The starting design is a helical minibinder of 78 residues that rests its first and third helices against a PadR family transcriptional regulator.

Target sequence: MGDAKAATLPLRRPVFHILLALSRDELHGLGIAEVVERDTAGSVELGPGTLYRSLKEMTERGLVVEVDAPEGADPRRKYYRATEQGRSLVAAEAGRLASIVSVARARDVLPDGA

Starting binder sequence: SRAIRRTRRKYERQARDFKAIIERFRRNAEAAERGDPQPQFKNATPEQKAELRQDWLDAKEAEKLFLTDFQRWLDENQ

Folding the sequences together gives this model.
Amino acid sequence: MGDAKAATLPLRRPVFHILLALSRDELHGLGIAEVVERDTAGSVELGPGTLYRSLKEMTERGLVVEVDAPEGADPRRKYYRATEQGRSLVAAEAGRLASIVSVARARDVLPDGA
Amino acid sequence: SRAIRRTRRKYERQARDFKAIIERFRRNAEAAERGDPQPQFKNATPEQKAELRQDWLDAKEAEKLFLTDFQRWLDENQ
Repeated sequence: MGDAKAATLPLRRPVFHILLALSRDELHGLGIAEVVERDTAGSVELGPGTLYRSLKEMTERGLVVEVDAPEGADPRRKYYRATEQGRSLVAAEAGRLASIVSVARARDVLPDGA
Repeated sequence: SRAIRRTRRKYERQARDFKAIIERFRRNAEAAERGDPQPQFKNATPEQKAELRQDWLDAKEAEKLFLTDFQRWLDENQ
């Protein structure tokens, strides 16, 4: 069981951003898209096709799970949470990216204060 | 407010774009079923036809989820 299908780094861009958005929160689909857009200052816009197709794939891969809508939320909305596997994967990718940023800094291509 | 109007227009654009994508997937699935003359359609295997149909169905389900979320956003902001 436990094939390495989901363990390949680097992560596809939508997968990374979705998992990062869910790292501390349970969110519905448009909530995820809003967090991604905010966190990237608008440089990443997850269109609904990419967003919901990625969520379906990620659910099938065990990286996220659907959860009940929170108290007072519209019960028709699907909410998602990152699984432990998903959280481990996004942490590994963040580490890889941090190493790349260190290289950029060493090569003096990173703006001051970054 | 301006931020709400900008977000509404973004979602409206996304809804229109999504309808176009679903229509294209539908046309591709139907073209393959008919055996239309383009090589990707006339020579489609049963497995390829099933994949095209599944792409169409998956896009329709994704649209359903998107429109549900969008309607809720409208209720909260109008």

Every structure and outcome here comes from prediction, and nothing has been measured. Helix 1 of the binder faces the target's acidic E34, E37 and E45 and extends to P48 and G49. Helix 3 crosses the target's L30 and Y52 and reaches a basic loop carrying R76, R77 and K78. Each variant is built on, and compared with, the best design so far, called the baseline.

## Positions 11 and 14

What does Y11F/Q14I do on helix 1? Computed binding goes down sharply. In the baseline, Y11 hydrogen-bonds to target E34 and Q14 to target E45, and neither new side chain can do so. Losing those bonds is a plausible cause, but the variant cannot be placed reliably, and the substitutions cannot be judged separately.

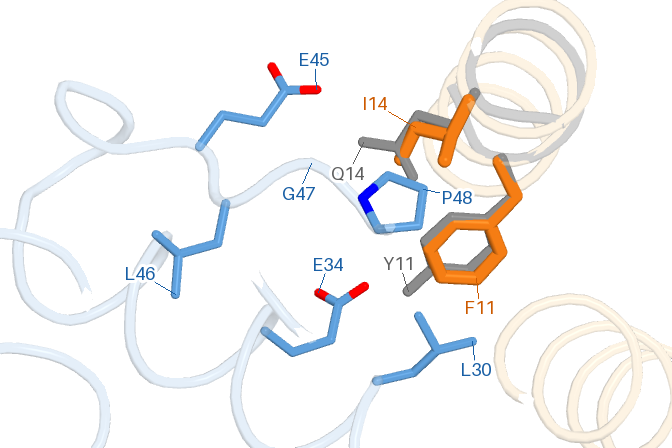
Y11F/Q14I laid onto the baseline pose, with old side chains gray, new ones orange, and target residues including L30, E34, E45 and P48 blue. In every panel, a dashed line is a polar contact in that particular model; some don't hold up in repeat predictions, and the text doesn't count them.

## Positions 10 and 66

How does the binder take a tyrosine on each contact helix, K10Y/F66Y? The calculation strongly disfavors it. K10 gives up the charge that pairs with target E37, while F66 acquires a hydroxyl where it nestles among target L30, P48 and Y52. Either could be costly, and there is no dependable pose to tell us which.

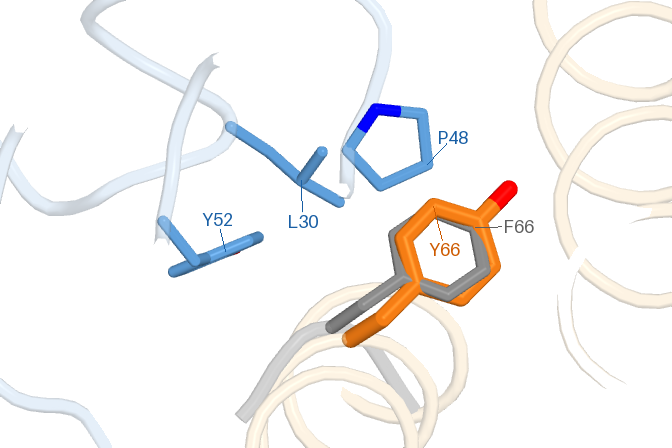
F66Y laid onto the baseline pose beside target L30, P48 and Y52.

## Position 58

What if helix 3 carries D58F? Predicted affinity falls. The aspartate lies against target K56, so a bulky, neutral ring may sacrifice a useful charge attraction, though the variant's placement is too uncertain to confirm this.

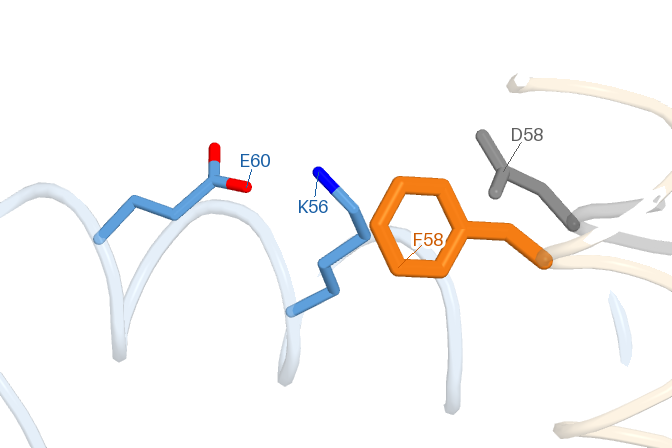
D58F with target K56 and E60.

## Position 72

How does R72V fare, near the end of helix 3? Predicted affinity rises substantially, and this variant becomes the baseline. The arginine holds its positive charge close to target R77. Valine still touches target D74 and R77 and also reaches R76, which gains a salt bridge with binder D75. Relief of charge repulsion is the likely explanation, and it appears to outweigh the loss of hydrogen bonds from binder D69 to the backbone of target G29 and L30.

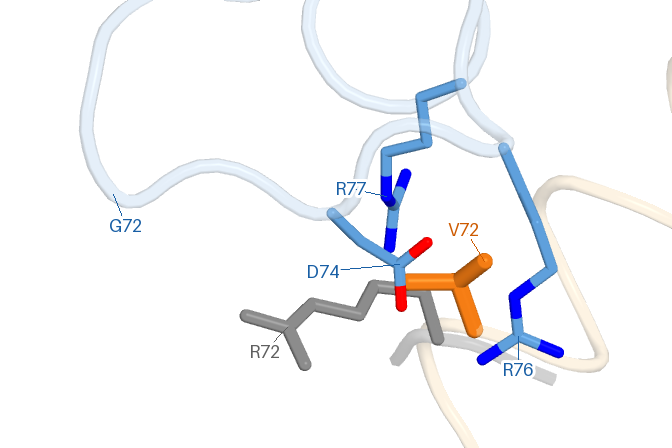
R72V with target D74, R76 and R77.

## Position 59

Does a longer side chain on helix 3, A59M, make a difference? Computed binding stays about level. Alanine has no stable contact, whereas methionine reaches target R53. That extra touch seems insufficient by itself, and the baseline keeps alanine.

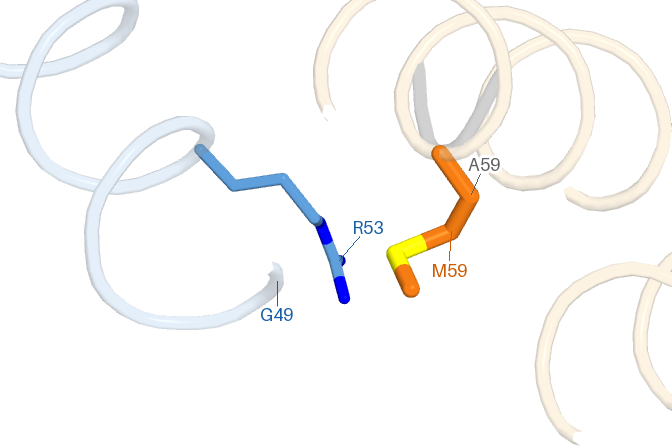
A59M with target G49 and R53.

## Positions 25 and 76

What follows from shortening two side chains with F25V/E76D? The calculation has no clear preference, so the baseline stands. On helix 1, F25 only grazes target R53, and valine has no lasting contact. On helix 3, aspartate fails to keep E76's salt bridge with target R77, suggesting that this bridge contributes little.

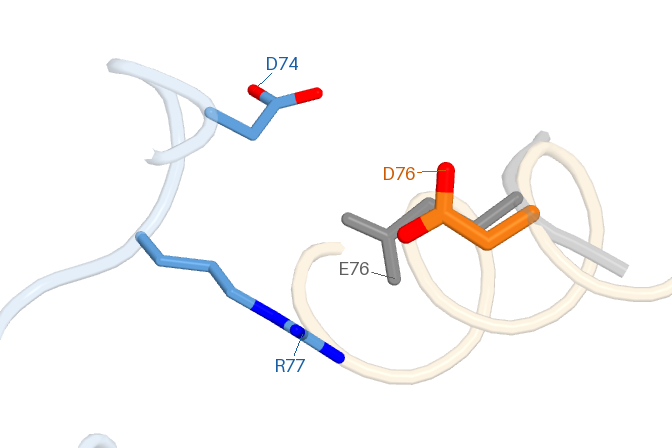
E76D with target D74 and R77.

## Position 66

Can one hydrophobic residue stand in for another in F66M? This variant underperforms badly in silico. Methionine keeps target P48 and Y52 but loses L30, which binder F70 now touches. On helix 1, K10 loses its baseline salt bridges to target E34 and E37, and Y11 its hydrogen bond to E34. The rigid ring may therefore help seat both helices.

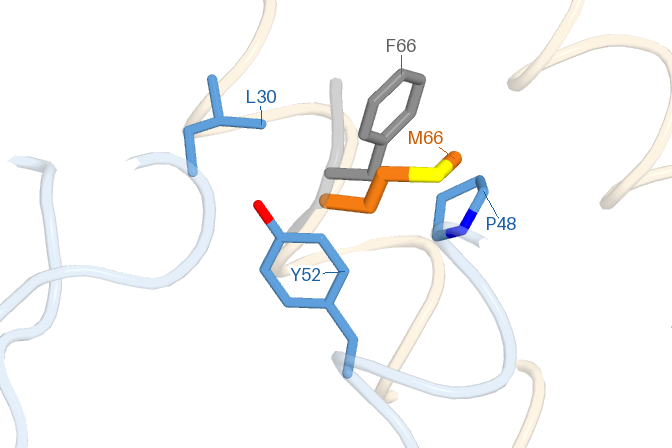
F66M with target L30, P48 and Y52.

## Position 10

What happens with K10R, which preserves the charge? Computed binding goes down. Lysine pairs with target E34 and E37, whereas arginine merely brushes E37 and E45, and the bond from binder Y11 to target E34 also disappears. The compact tip of lysine probably fits these carboxylates better than arginine's broad one.

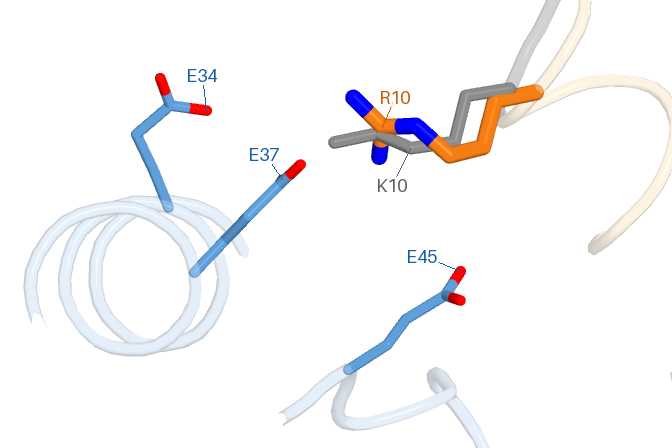
K10R with target E34, E37 and E45.

## Positions 11 and 13

And the conservative pair Y11F/R13K? It is disfavored by the calculation. Phenylalanine still rests on target L30 but lacks the hydroxyl for E34, and the shorter lysine drops R13's salt bridge to target E45. Binder K10 also lets go of E34, and binder Q14 of E45. These polar contacts appear to work as a network, although we cannot divide the cost between the substitutions.

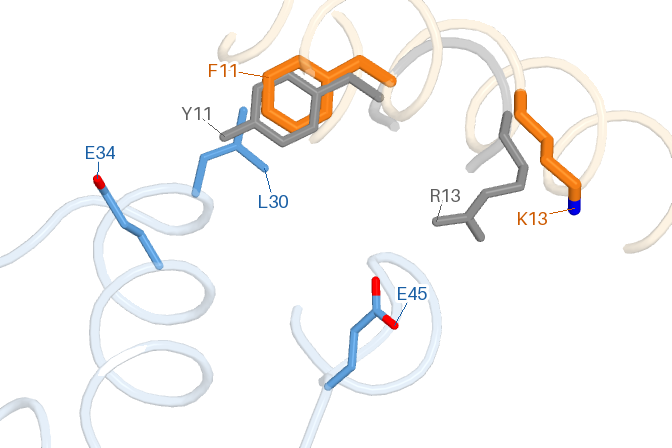
Y11F/R13K with target L30, E34 and E45.

## Positions 18 and 42

Where does F18V/K42R leave the design? Predicted affinity hardly moves, and neither substitution is kept. F18 on helix 1 covers target P48 and G49, while valine only skims G49. Position 42 on helix 2 has no stable contact either way. Binder D69 regains a hydrogen bond to the backbone of target L30, which might offset the lost packing, or the ring may simply matter little.

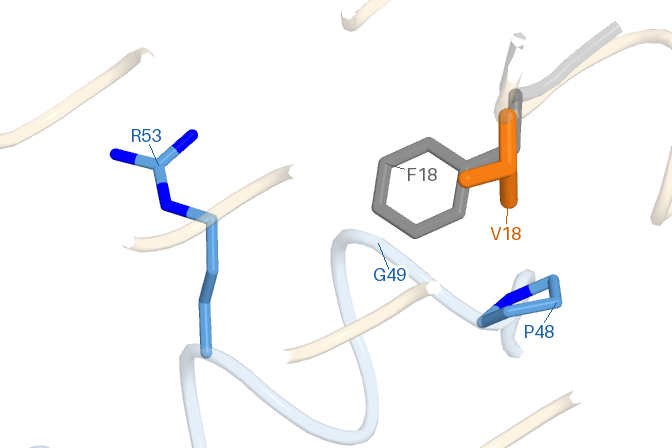
F18V with target P48, G49 and R53.

## Position 6

Does removing a charge early in helix 1, with R6A, matter? The variant performs much like the baseline in silico and is set aside. Neither arginine nor alanine holds a contact with the target, which fits that result.

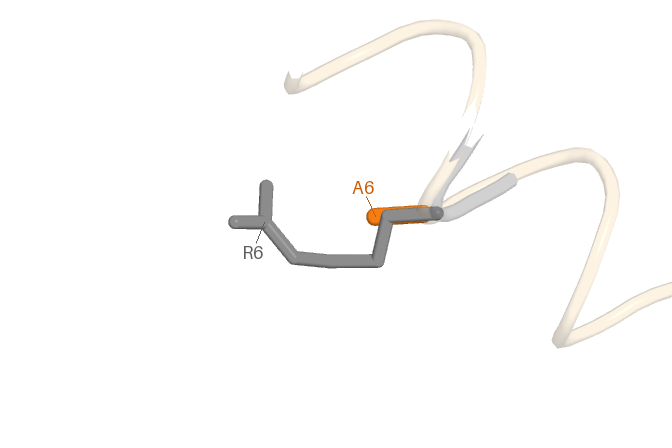
R6A, with no target residue near enough to be drawn.

## Positions 59 and 65

What should we expect from A59E/L65I on helix 3? Predicted affinity falls. Binder E59, D58 and E61 gain salt bridges to target R53, K56 and K78 respectively, and isoleucine retains leucine's contacts with target Y52 and K78. However, the bridges from binder K10 to target E34 and binder E76 to target R77 vanish. The contacts give no clear explanation, but added salt bridges evidently do not guarantee a better prediction.

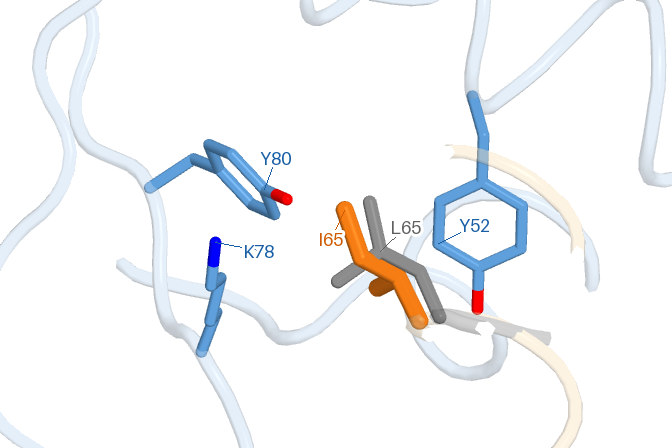
L65I with target Y52, K78 and Y80.

## Positions 69 and 73

What comes of moving an acid along helix 3 with D69I/W73D? Computed binding goes down steeply. In the baseline, D69 touches target L30, hydrogen-bonds to Y52 and forms a salt bridge with R77, which binder W73 scarcely reaches. Isoleucine cannot supply that polar chemistry, making D69 the natural suspect. Still, no trustworthy pose emerges, and W73D may contribute too.

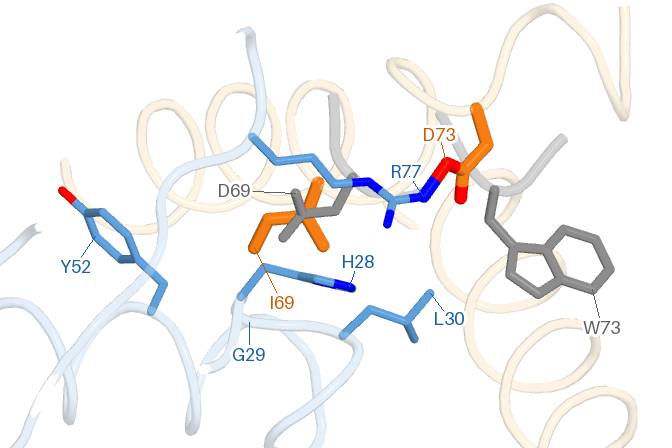
D69I/W73D with target residues including L30, Y52 and R77.

## Position 18

How does an acid compare with a ring in F18E? The calculation rates them about equally, and the baseline is unchanged. Glutamate still lies against target P48 and hydrogen-bonds to the backbone of G49. A polar contact may be replacing some packing at a position that seems to accept varied chemistry.

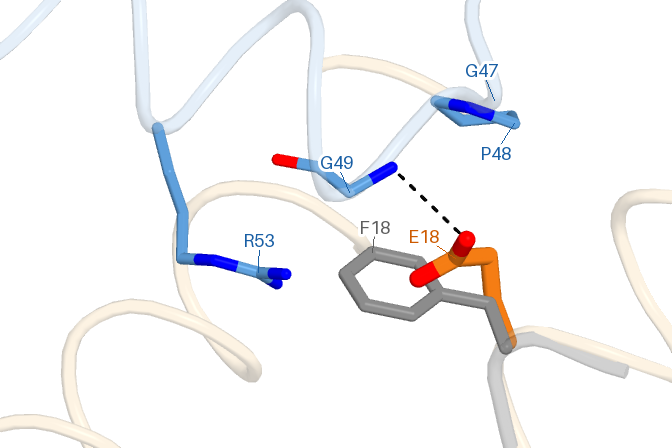
F18E with target G47, P48, G49 and R53.

## Positions 18 and 59

What about combining substitutions across the helices, as in F18I/A59M? This variant outperforms the baseline in silico, and both are carried forward alongside R72V. Isoleucine keeps target P48 but leaves G49, which methionine now contacts along with R53. Since A59M alone changes little, the smaller residue at 18 may be making room for methionine to settle. F18I is not tested alone, so that cooperation remains an inference.

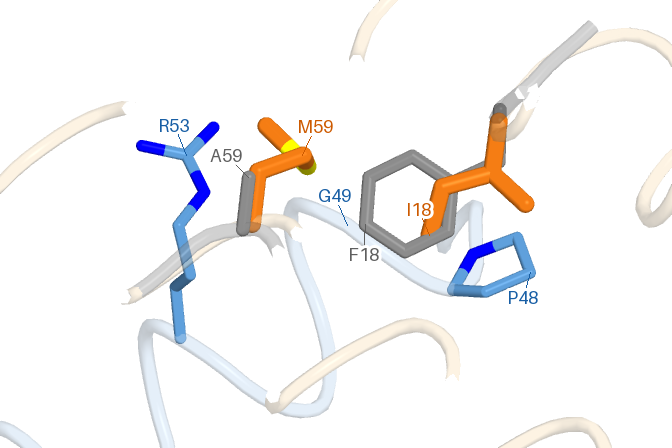
F18I/A59M with target P48, G49 and R53.

## Positions 21 and 38

Does I21E/Q38Y shift the balance? Computed binding is essentially unchanged, and the pair is not adopted. Neither original residue has a stable target contact. The glutamate on helix 1 just reaches target G49, the loop tyrosine remains unengaged, and binder F25 settles against target R53 without evident benefit.

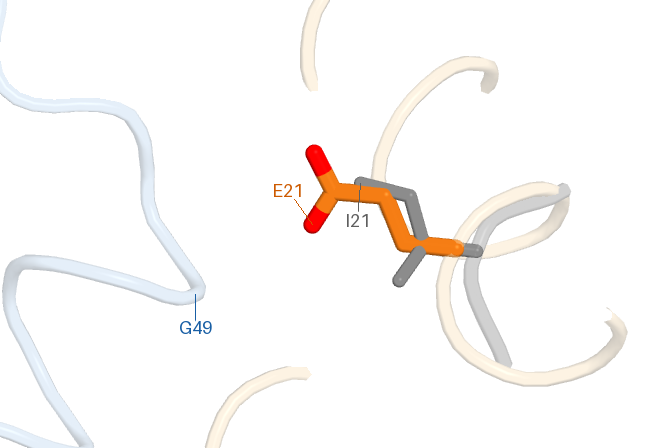
I21E with target G49.

## Positions 65 and 76

How does helix 3 respond to L65P/E76F? The variant underperforms in silico. Proline keeps leucine's contact with target Y52 but loses K78, phenylalanine gives up the salt bridge to target R77, and binder D58 parts from target K56. Proline lacks the backbone hydrogen that helices bond through, so distortion is plausible, though its effect is not isolated.

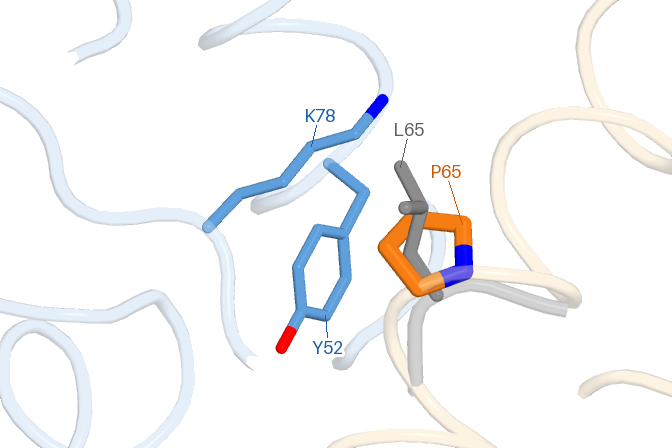
L65P with target Y52 and K78.

## Position 76

What does E76V do by itself? Predicted affinity holds about steady, and the baseline keeps glutamate. Valine loses the salt bridge to target R77 and makes no lasting contact instead. As with the variant containing E76D, the bridge looks dispensable, which points toward proline as the trouble in L65P/E76F.

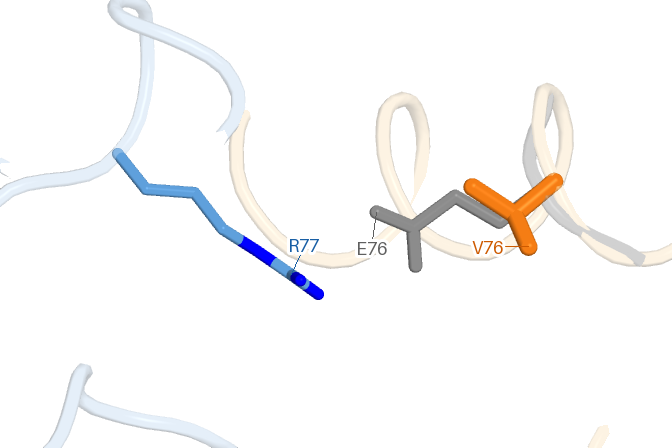
E76V with target R77.

## The resulting design

The best design overall is F18I/A59M/R72V, which the calculation strongly favors over the start and models with a confident interface.

Final binder sequence: SRAIRRTRRKYERQARDIKAIIERFRRNAEAAERGDPQPQFKNATPEQKAELRQDWLDMKEAEKLFLTDFQVWLDENQ

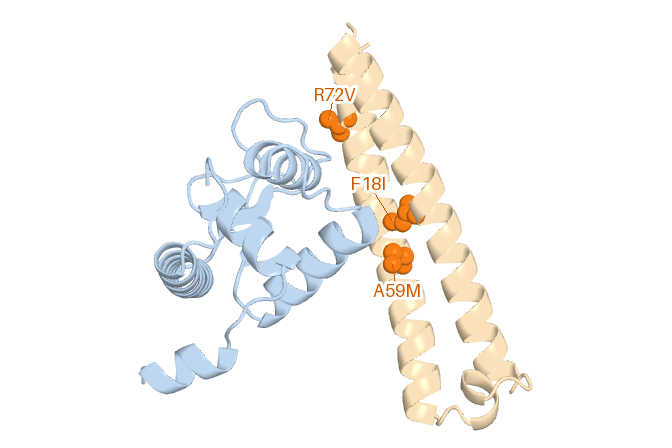
The whole final complex, with the target pale blue, the binder pale orange and the side chains of F18I/A59M/R72V as orange spheres.

So what does this target want from a binder? On helix 1, the predictions favor a closely fitted polar network: K10 for target E34 and E37, Y11 for L30 and E34, and R13 and Q14 for E45. On helix 3, they favor phenylalanine at 66 against target L30, P48 and Y52. They also support keeping aspartate at 58 beside target K56 and, on the weaker evidence of paired substitutions, leucine at 65 and aspartate at 69 around target Y52.

The largest predicted gain comes from a small, uncharged valine at binder position 72, against the target's basic loop. Isoleucine at 18 together with methionine at 59 adds a further gain, with nonpolar packing over target P48, G49 and R53. Binder positions 6, 21, 25, 38, 42 and 76 appear tolerant, within the few substitutions tried.

The predictions argue against a positive charge at binder position 72, a bulky ring at 58, a flexible replacement for the ring at 66, and probably proline within helix 3. They also discourage even conservative substitutions in the network facing the target's glutamates, where reach and shape seem to matter alongside charge.